Q: The target is an isopenicillin N synthase-like Fe(2+) 2OG dioxygenase domain-containing protein from Pentapetalae.

Target sequence: MRDLVKISVRKLGPHLLAPTGSDLRRYGKEGTVFAGYHYDLNFLTIHGRSRFPGLSIWLRNGLKMEVKVPVGCLLIQAGKQIEWLTAGECMAGMHEVVVTNRTTDAIKRALEQKCSLWRVSSTLFAHIASDAVLKPLGHFSESPLASKYPPICAGEYVEQELADINLKGNKGA

Starting minibinder: MRFLAIVLGPQGPLRLAFFRKNGELMIDVETPDGEKYTFTPEEFVAWLRENGEEELARMMEIFFEEHQDILALL

Co-folded model of the target and the binder:
């Protein structure tokens, strides 16, 4: 981790903050998808707490878990850039945002308390700079999996992933 | 350090940059037609309302109220 931090600090940005809001009075039906199953193409994604749940993550063993971020905490997910730097030791996390039964329970409580039904979330997308080269760093370059992560410029990687998504029509981020 | 954002209103995208000046949270705003402003959170929300952006103003008001933990990273 220390080696990753030293290299990443030299070539970071831009960092994108995405405040998003959904009116759960209109969009609060169980099963409504706000963000479909996907992984992020960036370095790290930092999720702020929301009054309304609905974020699910997939653990490495395939288990799906609905996440509640405690007060005073942030949720951090790996994106593809850190997966690349670690030769897959840290894999990009699959996740989704959907109205669940916990969401509908929170809606009921908000109605009882006469609170707003606006689900406002915040997500910070931290990036390695587009002109930096992504490759396994330090001892990760010696991993037998390192060949799956050939050196690539971060900006080229994003363009390649977007082109692949267009050809296949189903990849996230 | 600056956090960049795009938020959509009826008149098109607003390009935002969040930063701190003397410890105070500030927002640089660029409109689709290239006008540039610098606001505090309260001024930004008021400006949005003055320009008919009531839903966006409400969303940003809640964001500033509820998401101080992520803004503390600035």
């Amino acid at each position: 981790m220390r080696d990753l931090v030293k290299i990443s600090v030299r070539k970071l940005g831009p960092h994108l903050l995405a405040p998003t809001g959904s009116d759960l009075r209109r969009y609060g039906k169980e099963g409504t998808v706000f963000a479909g199953y996907h992984y992020d193409l960036n370095f790290l994604t930092i999720h702020g707490r929301s009054r309304f749940p609905g974020l699910s993550i997939w653990l490495r063993n395939g288990l799906k878990m609905e996440v509640k971020v405690p007060v005073g905490c942030l949720l951090i997910q790996a994106g593809k850039q850190i997966e690349w730097l670690t030769a897959g030791e840290c894999m990009a996390g699959m996740h989704e945002v959907v109205v669940t039964n916990r969401t509908t329970d929170a809606i009921k409580r908000a109605l009882e308390q006469k609170c707003s039904l606006w689900r406002v979330s915040s997500t910070l997308f931290a990036h390695i700079a587009s002109d930096a080269v992504l490759k396994p760093l330090g001892h990760f370059s010696e991993s037998p999996l390192a060949s799956k992560y050939p050196p690539i410029c971060a900006g080229e990687y994003v363009e390649q992933e977007l082109a692949d998504i267009n050809l296949k029509g189903n990849k996230g981020a | 350090m600056r956090f960049l954002a795009i938020v959509l209103g009826p008149q098109g995208p607003l390009r935002l940059a969040f930063f701190r000046k003397n410890g105070e949270l500030m927002i640089d705003v660029e409109t689709p037609d290239g006008e540039k402003y610098t606001f505090t959170p309260e001024e930004f929300v008021a400006w949005l309302r003055e320009n008919g952006e009531e839903e966006l103003a409400r969303m940003m008001e809640i964001f500033f109220e509820e998401h101080q933990d992520i803004l503390a990273l600035l």

A: All structures and binding outcomes here are computational predictions, and none has been measured.

Q: The first variant carries L4F and I70Y. Binder L4, in strand 1, makes backbone hydrogen bonds with target H15 and L17 and touches L16. Binder I70, in helix 3, rests on target I46, S122, T123 and L124. What happens?

A: Computed binding goes down sharply, and the starting sequence remains the working design. No reliable pose emerges, so the new contacts are unknown. Either aromatic ring may be too bulky for its site.

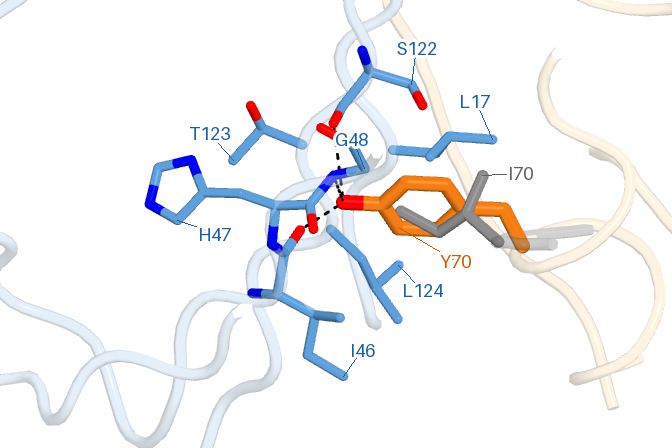
I70Y near target I46, S122 and L124, with the old side chain gray, the new one orange and target residues blue. Each close-up shows one of several predicted models, with close polar atoms joined by dashes; the discussion ignores those that don't recur across predictions.

Q: What about H67Q with D69E? Binder H67, in a loop, hydrogen-bonds to the target's R49 and V120 backbones and to S122. D69, in helix 3, only grazes target G72, C73 and L74.

A: The modelled interface improves, and both mutations enter the working design. Q67 keeps the R49 and S122 bonds and exchanges the V120 backbone for that of S122. E69 forms a salt bridge with target R49 and a hydrogen bond to the G72 backbone. Glutamate's extra reach and glutamine's flexible amide plausibly suit this polar patch, though their contributions cannot be separated.

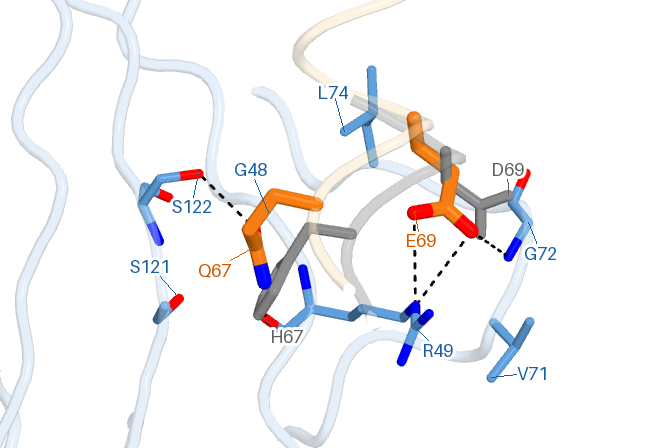
H67Q and D69E beside target R49, G72 and S122.

Q: How do F3L and L4Q fare? Binder F3 lies against target H15, L17 and L124, next to the strand pairing at L4.

A: This variant underperforms in silico and is dropped. L3 no longer reaches target H15, while Q4 keeps the backbone bonds but loses L16. Reduced packing around the paired strands may be the cost.

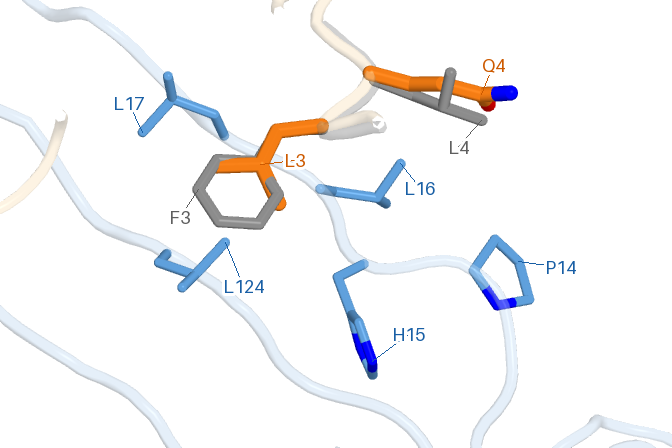
F3L and L4Q near target H15, L16, L17 and L124.

Q: Suppose the same phenylalanine changes by F3Y, together with R58V. Binder R58, in helix 2, leans on target W118.

A: Computed binding is about level, so the working design stays. Y3 holds target H15 and L124 but loses L17, V58 still meets W118, and helix 3 rearranges its contacts. An aromatic ring at position 3 and an uncharged residue at 58 seem tolerable together.

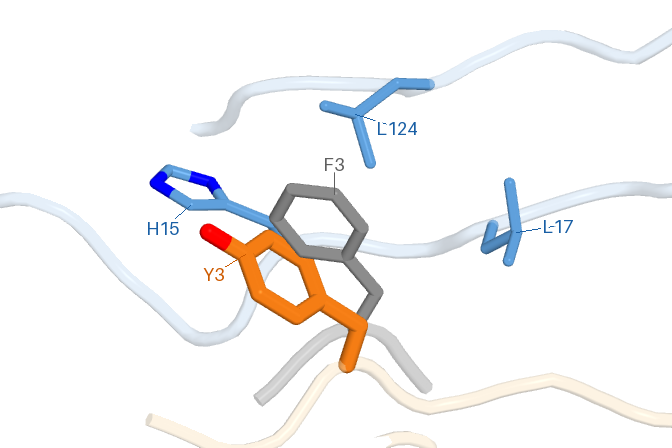
F3Y beside target H15, L17 and L124.

Q: And L4V with F63I? Binder L4 pairs with the target strand, and F63, in helix 2, covers target L17, P19 and S122.

A: The pair is computed to be unfavorable and is not kept. V4 preserves leucine's contacts, whereas I63 touches target P19 and V120 but leaves L17 and S122. Binder F3 also loses L17. A short, branched side chain probably cannot fill the space of the ring at 63.

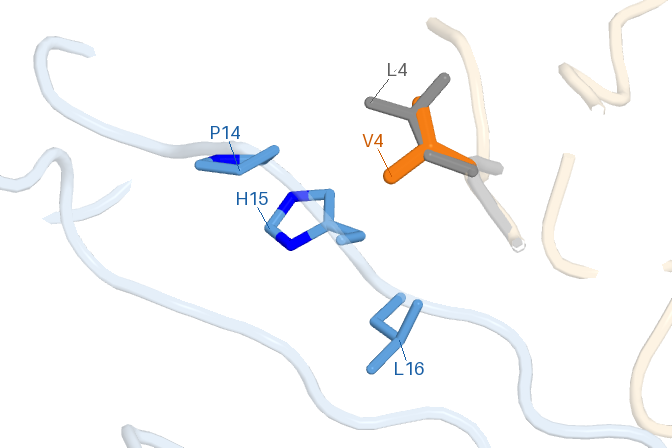
L4V near target P14, H15 and L16.

Q: What comes of A5V and E66Y? Binder A5 brushes target L17 and P19. E66, in helix 2, has a salt bridge with target R51 and a backbone hydrogen bond to R49.

A: The variant underperforms badly in silico and is discarded. It has no dependable pose, so any explanation is tentative: tyrosine removes the charge facing R51, and valine may crowd the strand pairing.

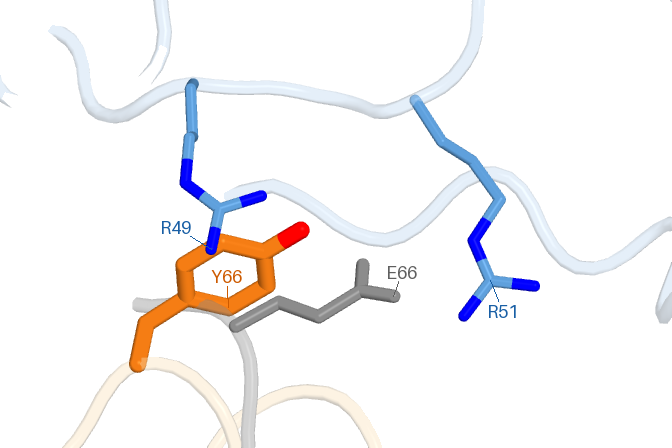
E66Y near target R49 and R51, with the variant laid onto the earlier design's pose.

Q: Now take F18T and F63M. Binder F18, in strand 2, shares target L17 with F63.

A: The modelled interface deteriorates severely, and neither mutation is retained. The pose shifts, T18 has no consistent target contact, and binder F3 and I70 both lose L17. M63 still reaches target L17, P19 and S122, and adds V120. Removing both rings may loosen the hydrophobic cluster around L17 and the binder's own core.

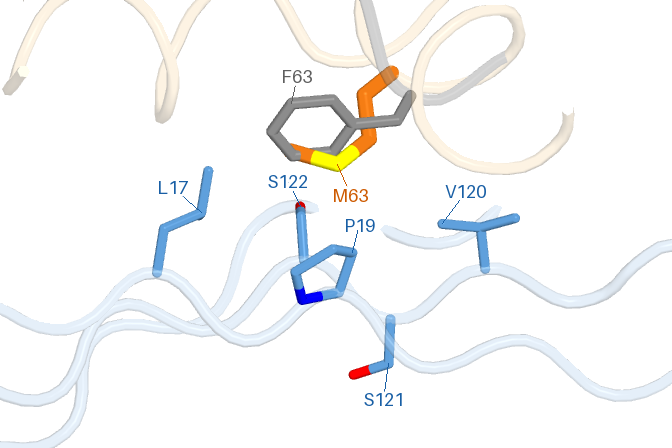
F63M among target L17, P19, V120 and S122.

Q: What if L4F is paired with R58K? The old binder residues touch the target's H15 to L17 stretch and W118, respectively.

A: Computed binding hardly moves, and the working design is unchanged. F4 keeps the backbone bonds and meets target P14, while K58 only skims W118. Since phenylalanine fits here, I70Y becomes the likelier cause of the first variant's large drop, although the background differs.

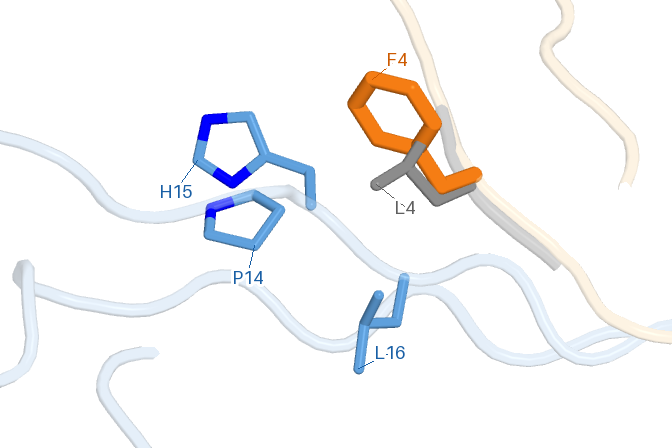
L4F beside target P14, H15 and L16.

Q: How about M60H with F63L? Both binder residues sit in helix 2 and contact target P19, with F63 also spanning L17 and S122.

A: Computed binding goes down, so they are left behind. H60 scarcely reaches target P19, and L63 keeps P19 alone. As with isoleucine, a smaller side chain at 63 seems to cover too little, though the more polar histidine may contribute.

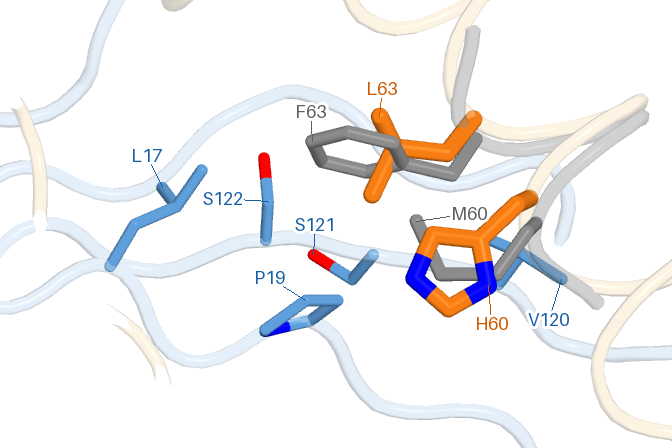
M60H and F63L near target L17, P19 and S122.

Q: What do E69D and I70M do? Binder E69 bridges to target R49 and bonds to G72, while I70 nestles among target L17, I46, L74 and S122 to L124.

A: The result is essentially even in silico, and the working design stands. D69 retains the G72 bond without the salt bridge. M70 keeps most of isoleucine's partners, losing target S122 and adding H47. Flexible methionine appears to fit this hydrophobic site, and the R49 bridge is apparently dispensable in this combination.

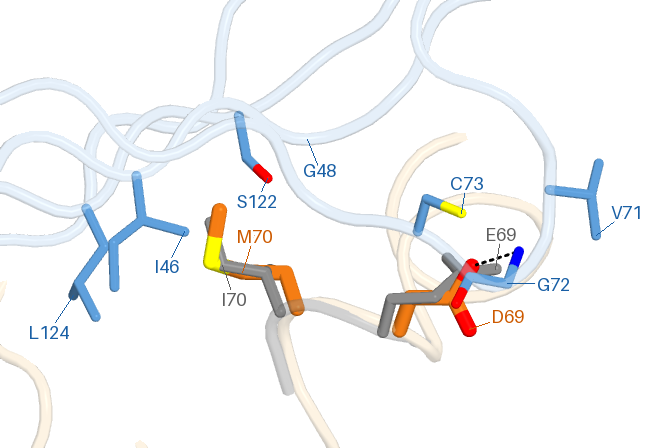
E69D and I70M near target I46, G72, S122 and L124.

Q: Consider E55P and E69A. Binder E55, in helix 2, touches target W118 and forms a salt bridge with R26; E69 engages target R49 and G72.

A: These are computed to be unfavorable and are set aside. P55 makes only a glancing contact with W118, and A69 keeps just target L74. Both salt bridges and the G72 bond vanish, as do backbone bonds involving binder E66 and Q67. The thinner polar network is a likely cause, and proline may also disturb the helix.

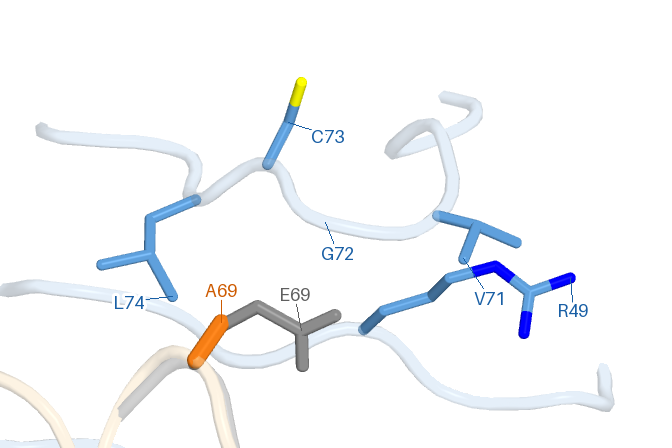
E69A near target R49, G72 and L74.

Q: What about L8A with E66L? Binder L8, in strand 1, has no regular target contact, while E66 engages target R49 and R51.

A: The modelled interface deteriorates, and the variant is not adopted. The binder takes a different pose, with A8 making a backbone bond to target T123 and L66 touching I76. Both replacements of E66 thus accompany loss of the original pose, hinting that its pairing with R51 helps orient the binder, though neither came alone.

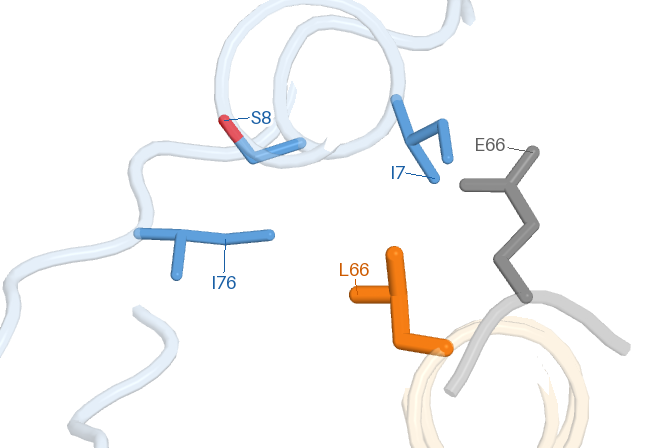
E66L near target I7, S8 and I76, with the old binder laid onto the new pose.

Q: And A5S with L8R? Binder A5 lightly touches target L17 and P19, and L8 has no lasting partner on the target.

A: This variant outperforms the working design in silico and replaces it. S5 hydrogen-bonds to the target's L17 backbone, so a small hydroxyl may reinforce the strand pairing. R8 makes no persistent target contact; any contribution it makes is unexplained by the interface.

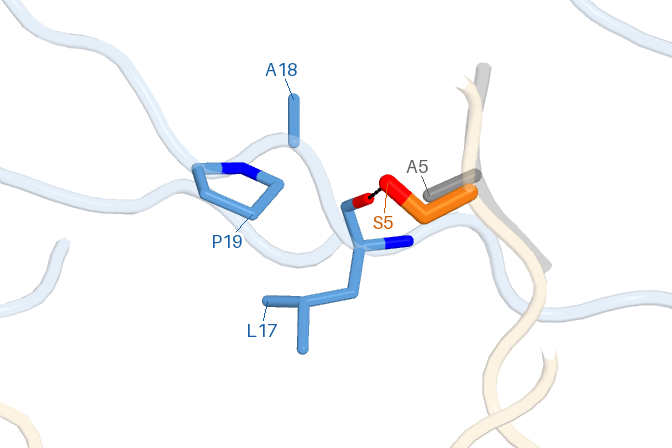
A5S beside target L17, A18 and P19.

Q: What follows from S5R and E69D? Binder S5 bonds to the target's L17 backbone, and E69 to R49 and G72.

A: Computed binding goes down, and S5 and E69 stay. R5 lies along target L17, A18 and P19 without serine's hydrogen bond, and binder V7 loses P19. D69 again lacks the salt bridge. Because E69D was tolerated alongside I70M, the bulky arginine is the stronger suspect.

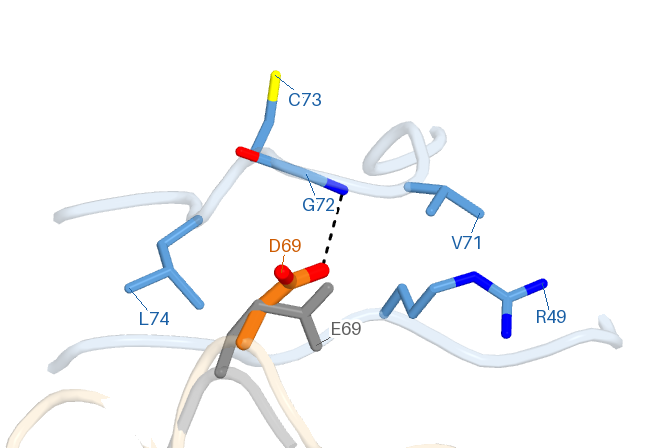
E69D near target R49, G72 and L74.

Q: How do E55D and R58G compare? Both binder residues rest on target W118, and E55 now sits near the similarly charged target D23.

A: They underperform in silico and are not carried forward. D55 still touches W118, but G58 has no stable contact. Valine and lysine were tolerated at 58, so glycine's missing side chain and poor helix propensity may matter, as may shortening residue 55.

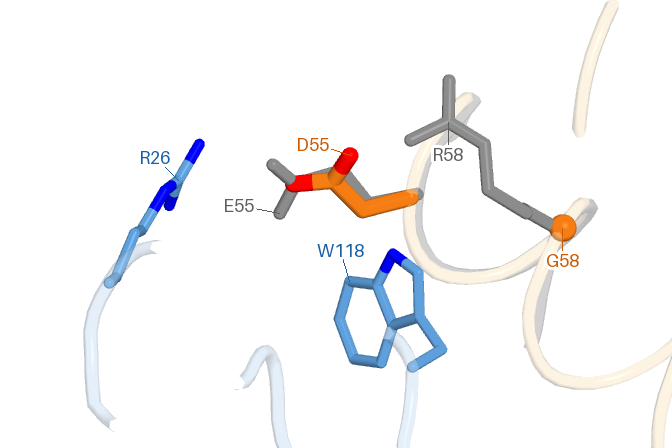
E55D and R58G near target R26 and W118.

Q: What about F3M with E55K? Binder F3 contacts target H15, L17 and L124, and E55 lies on W118, close to D23.

A: The combination is computed to be unfavorable, leaving the working design as it is. M3 loses target H15, just as leucine did. K55 leaves W118 and approaches target R26, apparently trading one charge repulsion for another. Either mutation could be responsible.

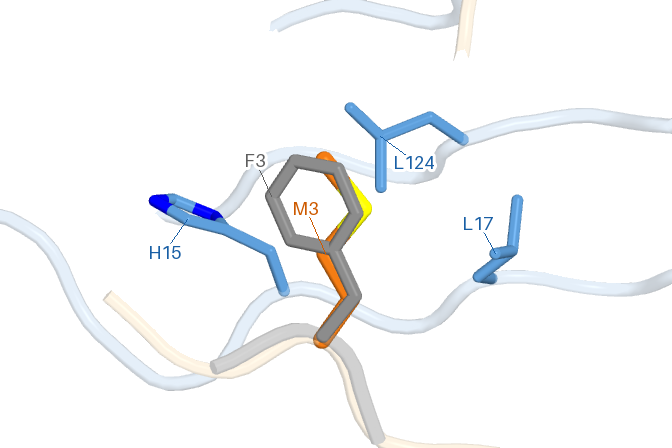
F3M beside target H15, L17 and L124.

Q: Suppose S5V comes with F63Y. Binder S5 bonds to the target's L17 backbone, and F63 now sits on target P19 and S122.

A: The modelled interface deteriorates greatly, so both are rejected. V5 touches target L17 and P19 without the hydrogen bond. Y63 bonds to target S122, while binder Q67 loses a bond to that residue, and V7 and M60 lose P19. The added hydroxyl may compete with Q67, and valine may crowd the strand; it appeared in an earlier steep decline too.

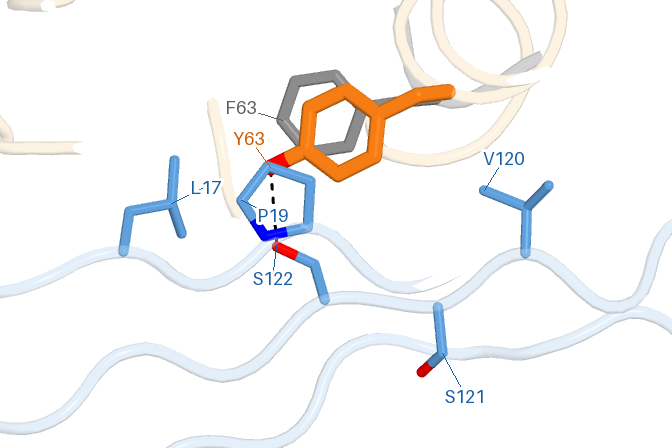
F63Y among target L17, P19, V120 and S122.

Q: And F63M with I70A? Binder F63 covers target P19 and S122, and I70 fills the space among target L17, I46, L74 and L124.

A: Computed binding goes down steeply, and this pair is dropped. M63 retains the ring's partners, but A70 only just reaches target G48, L74, S122 and L124. Alanine probably leaves a hydrophobic hollow unfilled. However, F63M featured in another large decline, so it may share the blame.

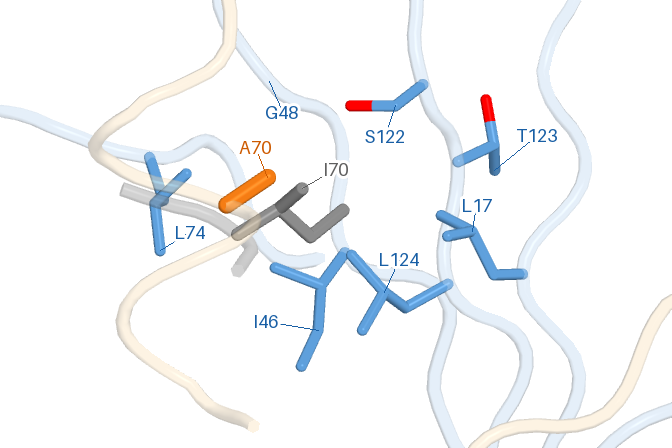
I70A near target L17, I46, L74 and L124.

Q: Which design comes out best overall?

A: The one carrying A5S, L8R, H67Q and D69E. Its interface is confidently predicted, and it far outperforms the start in silico.

Final sequence: MRFLSIVRGPQGPLRLAFFRKNGELMIDVETPDGEKYTFTPEEFVAWLRENGEEELARMMEIFFEEQQEILALL

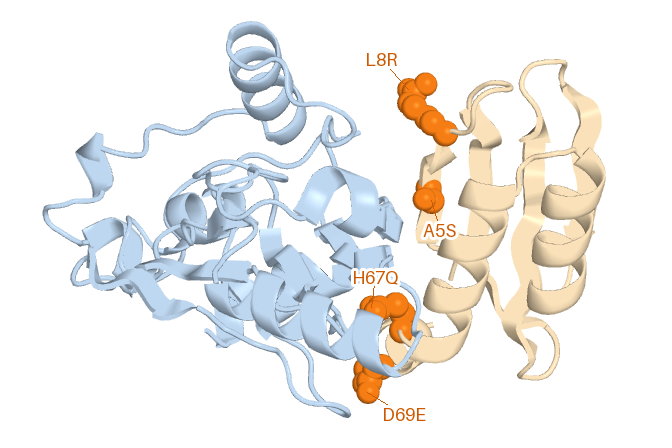
The whole final complex, with the target pale blue, the binder pale orange and side chains that differ from the start as orange spheres.

Q: What does this target want from a binder?

A: Since mutations came in pairs, preferences at single positions are inferences. The predictions favor a strand paired with target H15 and L17 through the backbone of binder position 4, with an aromatic ring at 3 and a small hydrogen-bonding serine at 5.

They also favor hydrophobic cover over target L17, P19, I46 and L124: phenylalanine at binder positions 18 and 63, and isoleucine or methionine at 70. Binder E55, R58, M59 and I62 extend the interface over target W118 and V120. Along the polar edge, the preference is for binder E66 facing target R51, Q67 bonding to R49 and S122, and an acidic residue at 69 reaching G72, with glutamate also reaching R49.

The predictions argue against valine or arginine at binder position 5, proline or lysine at 55, glycine at 58, replacing F63, removing the charge at 66, and alanine or tyrosine at 70.